Student: The target is a TonB family energy transducer from Enterobacterales: MADWNSQLLAHLSRYKRYPAQAVRQRLQGVAQIRVTLDRTGNVLAVSLASSSGVMPLDKESVTLPQRAQPLPAPPAEVIGDNAQLTITIPISFDLREARR

The starting binder is an antibody Fv: VH: EVQLQQSGPELVRPGASMKISCKASGYSFIFYTINWVKQSHGKNLEWIGLIMPETGYTSYNQKFKGKATLTVDKSSSTAYMELLSLTSEDSAVYYCARQTNIILPGPQIDYWGQGTTLTVSS VL: QAVVTQESALTTSPGETVTLTCRSSTGAVTTSNDANWVQEKPDHLFTGLIGGANKRLPGVPARFSGSLIGDKAALTITGAQTEDEAIYFCALYYNNRWVFGGGTKLTVL

Predicted starting complex, target first:
């Protein structure tokens, strides 16, 4: 059975788009994004914590969470009594995953 | 229970290549990063690189580019490190280690394999 | 290239509080470096203790705590025990790369 980490990453993977210009230029990388979400998985804020070094990939990474909302709701054992949760997520792009 | 089971010790000749395996169990393999670490002569640890199994993305310590190649087999939940053109300087204990990607506030190296001893005889 | 520096050895006694430090050659250690602390016991037994500078990993005894003190990351053992005799490594994160310190050998006499 998948845990919340796996559910969240699988969810984001379904909405992730490999930017066409990055595919054409054979560019890949990983961006670190910082995401704030509420108890129901609504996205309250996204920022770029660490650049992939490739602007189209960074742009996709920061727009992805809002496009994919609601995200899987954080479990009670993770968010506790807090109204919101801020997490850091790696968004990776590798040419082996590129399609179409 | 999370486990990382590495392949057994190896004795190899200089100039050969060899591949160390790290089989993961007890968690969703493709959503956790795997790091590889070299331990030489007593306590010295060197980070070799990482692989993100979902996409196959890798990042390497510059020192190990051209020496190490990291891959995964998603169907068997196994990470691999291939070491090329072996010399006596490659004799060490090598570890795989799991990294959490999402838990606050950032990456945490939590579970380690038991280590794989490599001896390069000459 | 960043160099991460730790005390090479420290000695303490059971029941005492000891603090290990971890310094970066690039400047102050901040939350963005995601300081991790790892324990190595005999026969190559590695266990993660602290991540994110101050977050104790599941199952780690409460006597272990992590913090940022001044320009350094710190691991504090409050009420050291004989089984805490080990080598302790810090690791600092820089743009998708880890750099390990040289490790601190803690002796508990």
């Amino acid at each position: 059975m998948a845990d919340w980490n796996s559910q969240l990453l699988a969810h984001l993977s379904r909405y992730k788009r490999y930017p066409a210009q990055a595919v054409r230029q054979r560019l890949q990388g990983v961006a670190q994004i910082r995401v704030t979400l509420d108890r129901t998985g609504n996205v309250l804020a996204v920022s770029l914590a660490s650049s992939s070094g490739v602007m189209p990939l960074d742009k996709e990474s920061v727009t992805l969470p809002q496009r994919a909302q609601p995200l899987p709701a954080p479990p009670a054992e993770v968010i506790g009594d807090n109204a919101q949760l801020t997490i850091t997520i790696p968004i990776s792009f590798d040419l082996r995953e590129a399609r179409r | 229970e999370v486990q990382l089971q590495q392949s057994g010790p190896e004795l190899v000749r200089p100039g050969a290549s060899m591949k160390i395996s790290c089989k993961a169990s007890g968690y969703s393999f493709i959503f956790y990063t795997i790091n590889w670490v070299k331990q030489s002569h007593g306590k010295n640890l060197e980070w070799i690189g990482l692989i993100m199994p979902e996409t196959g993305y890798t990042s390497y310590n510059q020192k190990f580019k051209g020496k190490a190649t990291l891959t995964v087999d998603k169907s068997s939940s196994t990470a691999y490190m291939e070491l090329l053109s072996l010399t006596s300087e490659d004799s060490a204990v090598y570890y795989c280690a799991r990294q959490t990607n999402i838990i606050l506030p950032g990456p945490q190296i939590d579970y380690w394999g038991q280590g794989t001893t490599l001896t390069v005889s000459s | 290239q960043a160099v991460v520096t730790q005390e090479s050895a420290l000695t303490t006694s059971p029941g005492e509080t000891v603090t290990l430090t971890c310094r970066s050659s690039t400047g102050a250690v901040t939350t963005s470096n995601d300081a991790n602390w790892v324990q190595e016991k005999p026969d190559h037994l590695f266990t993660g203790l602290i991540g994110g500078a101050n977050k104790r990993l599941p199952g780690v005894p409460a006597r272990f705590s992590g913090s940022l003190i001044g320009d350094k990351a710190a691991l504090t053992i409050t009420g050291a025990q004989t089984e805490d005799e080990a080598i302790y490594f810090c690791a600092l994160y820089y743009n998708n790369r880890w750099v390990f310190g040289g490790g601190t050998k803690l002796t508990v006499l």

Where do they meet?

Tutor: The antibody covers a helical stretch of the target around Asn5, Leu9 and Ser13, and strand residues including Val30, Ile87, Pro90 and Ser92. Binder residues are marked HC for heavy chain or LC for light chain, and unmarked ones are the target's. Numbering is sequential along each chain. All structures and binding effects here come from computation, not experiment.

Student: HC Phe31 rests against Ser6, Leu9 and Ala10, and its backbone hydrogen-bonds to Asn5. Sort methionine in its place into one of three bins: stronger binder, weaker binder, or no change.

Tutor: A far weaker binder, by prediction. The mutant has no reliable bound arrangement. A flexible chain probably cannot cover this helix face as a broad, rigid ring does.

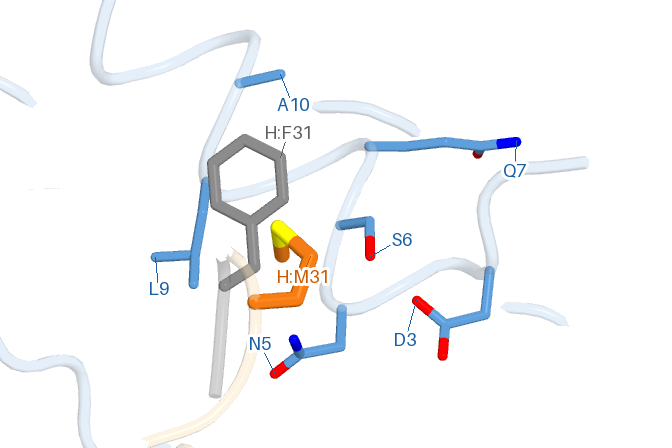
Methionine (orange) in place of HC Phe31 (gray), with target Asn5, Ser6, Leu9 and Ala10 (blue). Dashes in these pictures mark polar contacts in a single prediction; only those that persist from model to model count as bonds in the text.

Student: HC Glu54 hydrogen-bonds to Ser13, and HC Asn101 touches Pro90. I wonder whether aspartate and leucine in their respective places make a weaker binder than the template, our best design so far.

Tutor: Yes, predicted to be much weaker, with no dependable placement. Aspartate may be too short to reach Ser13, or leucine may fit poorly. This mutant cannot separate the two.

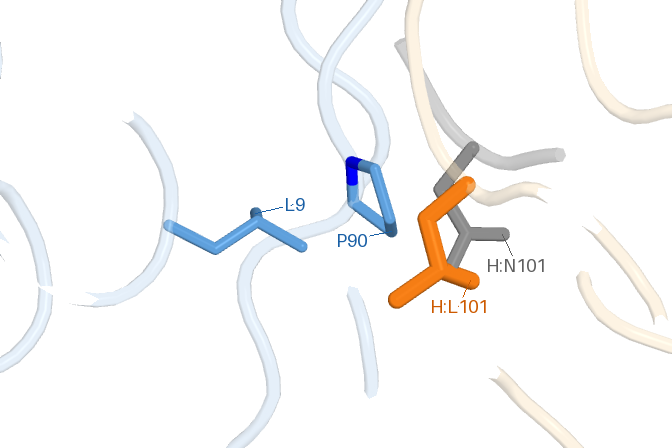
Leucine in place of HC Asn101, with target Leu9 and Pro90.

Student: HC Ile102 sits against Asn5, Leu8, Leu9 and Ile87. Claim: leucine in its place binds better. Agree or disagree?

Tutor: Disagree; it is computed to be about equal, so the template stays. Leucine keeps the helix contacts and trades Ile87 for Ile89. HC Ile103 picks up Met1, while HC Tyr32 loses its hydrogen bond to Asp3. This greasy patch apparently accepts either isomer.

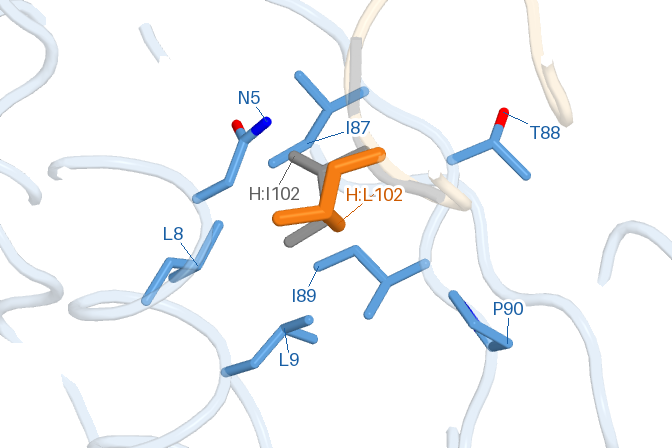
Leucine in place of HC Ile102, with target Asn5, Leu8, Leu9, Ile87 and Ile89.

Student: HC Ser28 grazes Ala2 and Ser6, and LC Tyr93 grazes Gln32. Do arginine in place of the serine and phenylalanine in place of the tyrosine improve binding?

Tutor: No, the prediction is roughly neutral, and neither is kept. Arginine leans on Ser6, phenylalanine makes no lasting contact, and HC Ile102 loses Ile87. Both positions seem peripheral.

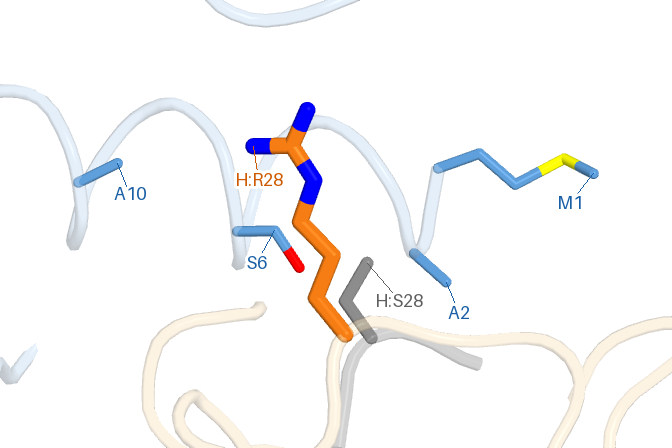
Arginine in place of HC Ser28, with target Ala2 and Ser6.

Student: HC Asn101 touches Pro90, while HC Ile103 has no regular partner. Will aspartate and lysine in their respective places engage the target more strongly?

Tutor: Yes, more strongly in the model, and this becomes the template. Aspartate still touches Pro90. Lysine lies against Thr88, and their backbones hydrogen-bond. Pairing with that strand plausibly anchors the loop, though neither change can take sole credit.

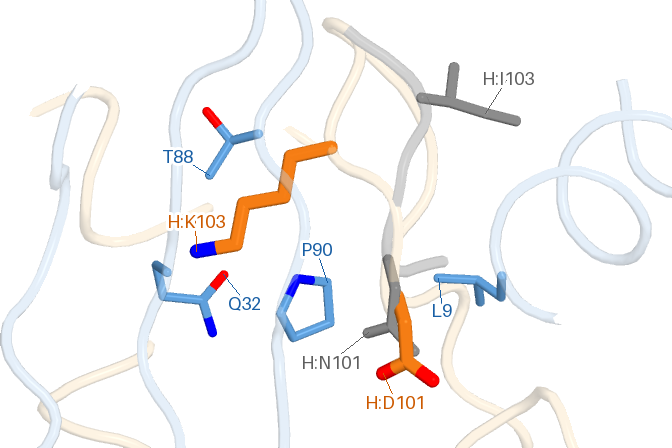
Aspartate and lysine in place of HC Asn101 and HC Ile103, with target Thr88 and Pro90.

Student: Take aspartate in place of HC Glu54, the partner of Ser13, with tyrosine in place of HC Ile102, which lies by Leu8 and Leu9. Stronger, weaker, or no change?

Tutor: Far weaker, as modelled, and no convincing complex emerges. Tyrosine may crowd a spot suited to isoleucine or leucine, but aspartate also appears in an earlier losing mutant and could be responsible.

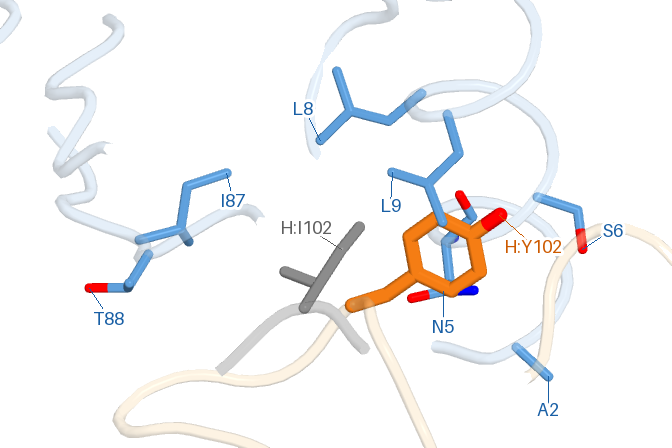
Tyrosine in place of HC Ile102, with target Asn5, Leu8, Leu9 and Ile87.

Student: Now pair aspartate in place of HC Glu54 with arginine in place of HC Lys103, replacing the partners of Ser13 and Thr88. Might that make a weaker binder?

Tutor: Yes, predicted binding drops sharply, leaving the contacts uncertain. Every mutant with this aspartate fares badly, which suggests that glutamate's reach matters, although the shortening is never tested alone.

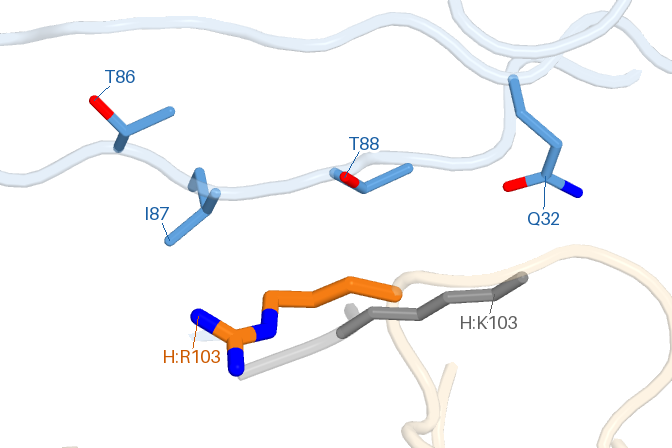
Arginine in place of HC Lys103, with target Gln32, Ile87 and Thr88.

Student: HC Phe31 covers Ser6, Leu9 and Ala10, and the backbone of HC Gly56 hydrogen-bonds to Arg96. Claim: aspartate and glutamate in their respective places beat the template. Agree?

Tutor: Disagree; the mutant is expected to bind far worse and cannot be placed reliably. Burying a charge against Leu9 would be costly, and glycine may allow a backbone shape that glutamate resists.

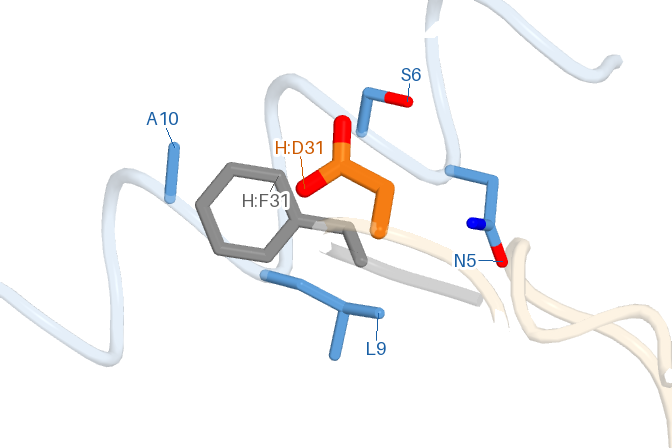
Aspartate in place of HC Phe31, with target Ser6, Leu9 and Ala10.

Student: HC Thr55 hydrogen-bonds to Ser92 and touches Glu97, next to the bond from HC Gly56 to Arg96. Do glutamine in place of the threonine and serine in place of the glycine improve binding?

Tutor: No, they make predicted binding much worse, with no settled arrangement. This turn may need a compact hydroxyl side chain followed by glycine, and either enlargement could disturb it.

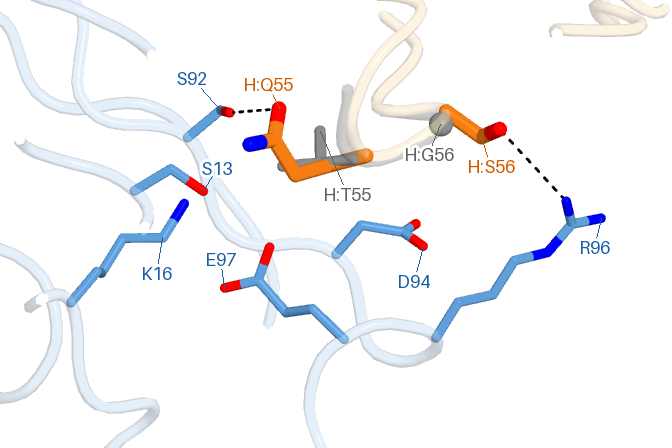
Glutamine and serine in place of HC Thr55 and HC Gly56, with target Ser92, Arg96 and Glu97.

Student: HC Met52 rests on Val30. Will leucine in its place engage the target more strongly?

Tutor: No, far less strongly by computation, and the docking becomes uncertain. Both residues are hydrophobic, so shape is the likely issue: slender methionine may reach where branched leucine cannot.

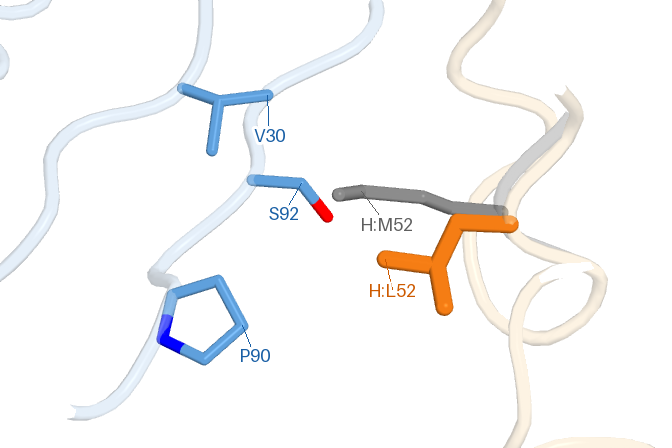
Leucine in place of HC Met52, with target Val30, Pro90 and Ser92.

Student: HC Pro107 makes no lasting contact with the target. Which bin does asparagine in its place go into: stronger, weaker, or no change?

Tutor: Stronger, by prediction, and it joins the template. Asparagine has no regular partner either, but HC Met52 gains Pro90 and Ser92, while HC Leu104 loses Leu85. Removing proline's backbone constraint may let the loops settle differently.

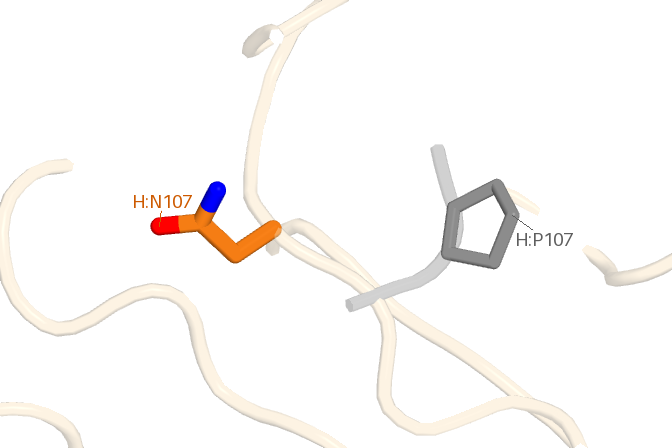
Asparagine in place of HC Pro107, with no target residue near enough to show.

Student: HC Gly56 bonds to Arg96, and HC Tyr57 lies over Gly29 and Val30. I wonder whether alanine and tryptophan in their respective places weaken binding.

Tutor: Yes, greatly in the model, which gives no trustworthy complex. Every mutant replacing this glycine loses badly, so even a methyl group may be too much, but this pair alone cannot clear tryptophan.

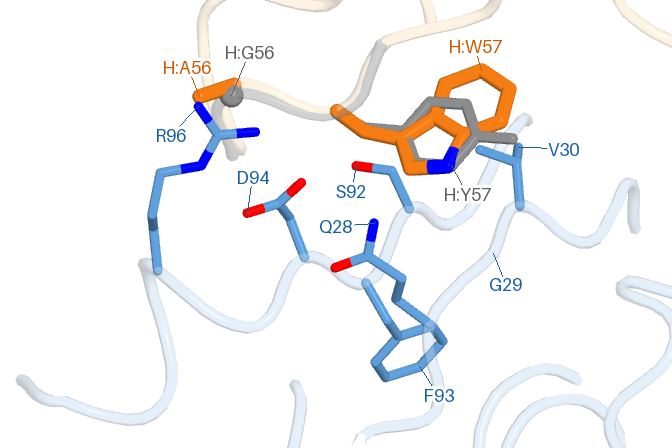
Alanine and tryptophan in place of HC Gly56 and HC Tyr57, with target Gly29, Val30 and Arg96.

Student: HC Gln108 has no regular partner on the target. Claim: aspartate in its place binds better. Agree or disagree?

Tutor: Disagree; it is predicted to bind far worse, with no clear placement. The contacts do not explain this. The new charge might disturb the loop's own shape.

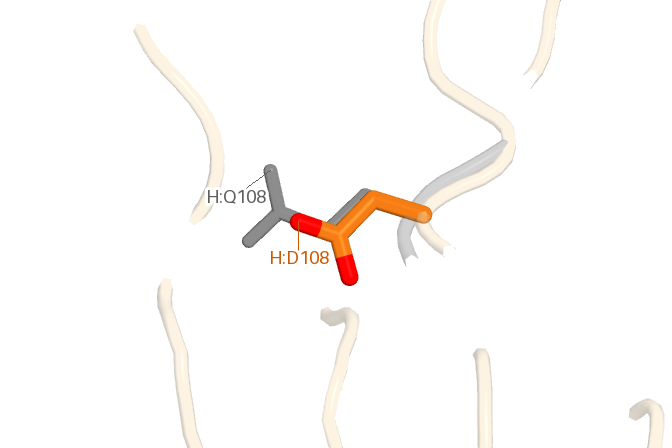
Aspartate in place of HC Gln108, with no target residue near enough to show.

Student: HC Lys103 pairs with Thr88, and HC Leu104 touches Val78 and Ile87. Do leucine and phenylalanine in their respective places improve binding?

Tutor: No, computed binding is much worse, and the new contacts are unresolved. The ring may be too bulky there, or losing lysine may unsettle the strand pairing.

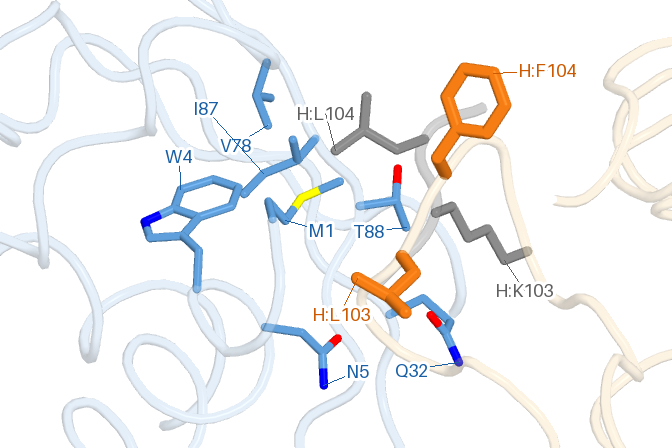
Leucine and phenylalanine in place of HC Lys103 and HC Leu104, with target Val78, Ile87 and Thr88.

Student: Will arginine alone in place of HC Lys103, the partner of Thr88, engage the target more strongly?

Tutor: No, far less strongly, the prediction says, with no dependable bound structure. Positive charge is evidently not enough. Arginine's broad head may not fit where lysine does, so its earlier loss alongside aspartate says little about HC Glu54.

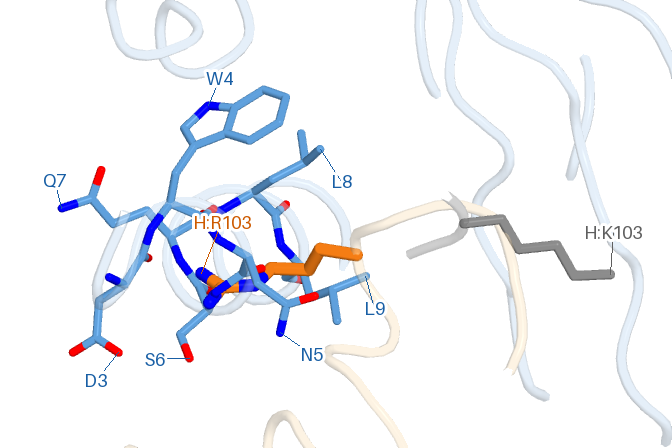
Arginine in place of HC Lys103, with target residues Asp3 through Leu9.

Student: HC Tyr57 covers Gly29 and Val30, and HC Asp101 touches Pro90. Sort tryptophan and asparagine in their respective places: stronger, weaker, or no change.

Tutor: Stronger, as modelled, and both are kept. Tryptophan covers the same residues, the restored asparagine touches Leu9 as well as Pro90, and HC Tyr32 loses Asn5. A wider ring or the removal of a charge near Leu9 could explain the gain. It also points toward alanine as the problem in the earlier tryptophan mutant.

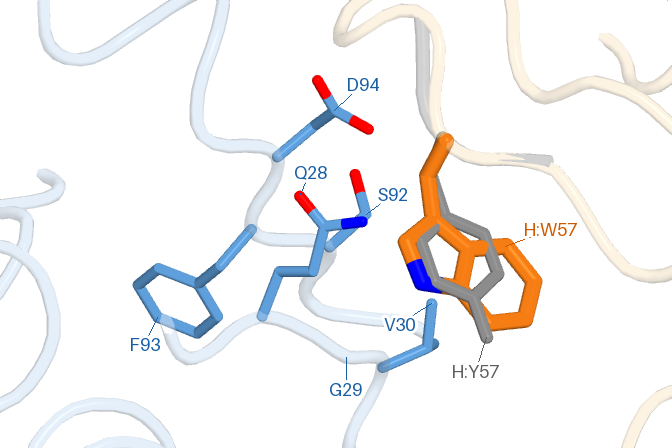
Tryptophan in place of HC Tyr57, with target Gly29 and Val30.

Student: Which design is best overall?

Tutor: This last template, with tryptophan in place of HC Tyr57, lysine in place of HC Ile103 and asparagine in place of HC Pro107. It is predicted to bind far better than the start, with a confidently modelled interface: VH: EVQLQQSGPELVRPGASMKISCKASGYSFIFYTINWVKQSHGKNLEWIGLIMPETGWTSYNQKFKGKATLTVDKSSSTAYMELLSLTSEDSAVYYCARQTNIKLPGNQIDYWGQGTTLTVSS VL: QAVVTQESALTTSPGETVTLTCRSSTGAVTTSNDANWVQEKPDHLFTGLIGGANKRLPGVPARFSGSLIGDKAALTITGAQTEDEAIYFCALYYNNRWVFGGGTKLTVL

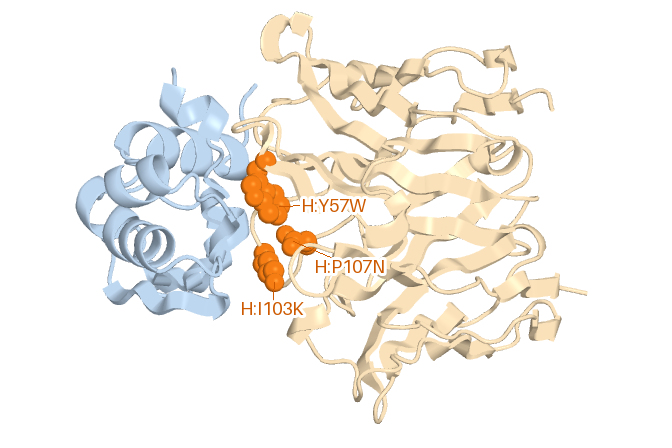
The final complex, with the target pale blue, the binder pale orange, and HC Trp57, HC Lys103 and HC Asn107 as orange spheres.

Student: What does this target want from a binder?

Tutor: On the helix, the predictions favor hydrophobic cover: the ring of HC Phe31 over Leu9 and Ala10, and HC Ile102, or leucine there, against Leu8 and Leu9. On the strands, they favor flexible HC Met52 and aromatic HC Trp57 around Val30, neutral HC Asn101 at Pro90, HC Lys103 pairing backbones with Thr88, and aliphatic HC Leu104 at Ile87. Polar side chains complete the interface, with hydrogen bonds from HC Tyr32 to Asp3, HC Glu54 to Ser13 and HC Thr55 to Ser92. Away from direct contact, HC Asn107 is preferred to proline.

They argue against methionine in place of HC Phe31, leucine in place of HC Met52, arginine in place of HC Lys103 and aspartate in place of HC Gln108, each damaging alone. Replacing HC Gly56, shortening HC Glu54, or putting rings in place of HC Ile102 or HC Leu104 also looks risky, though that evidence comes only from paired changes. Similar chemistry is often not enough here, and side-chain shape appears to matter as well.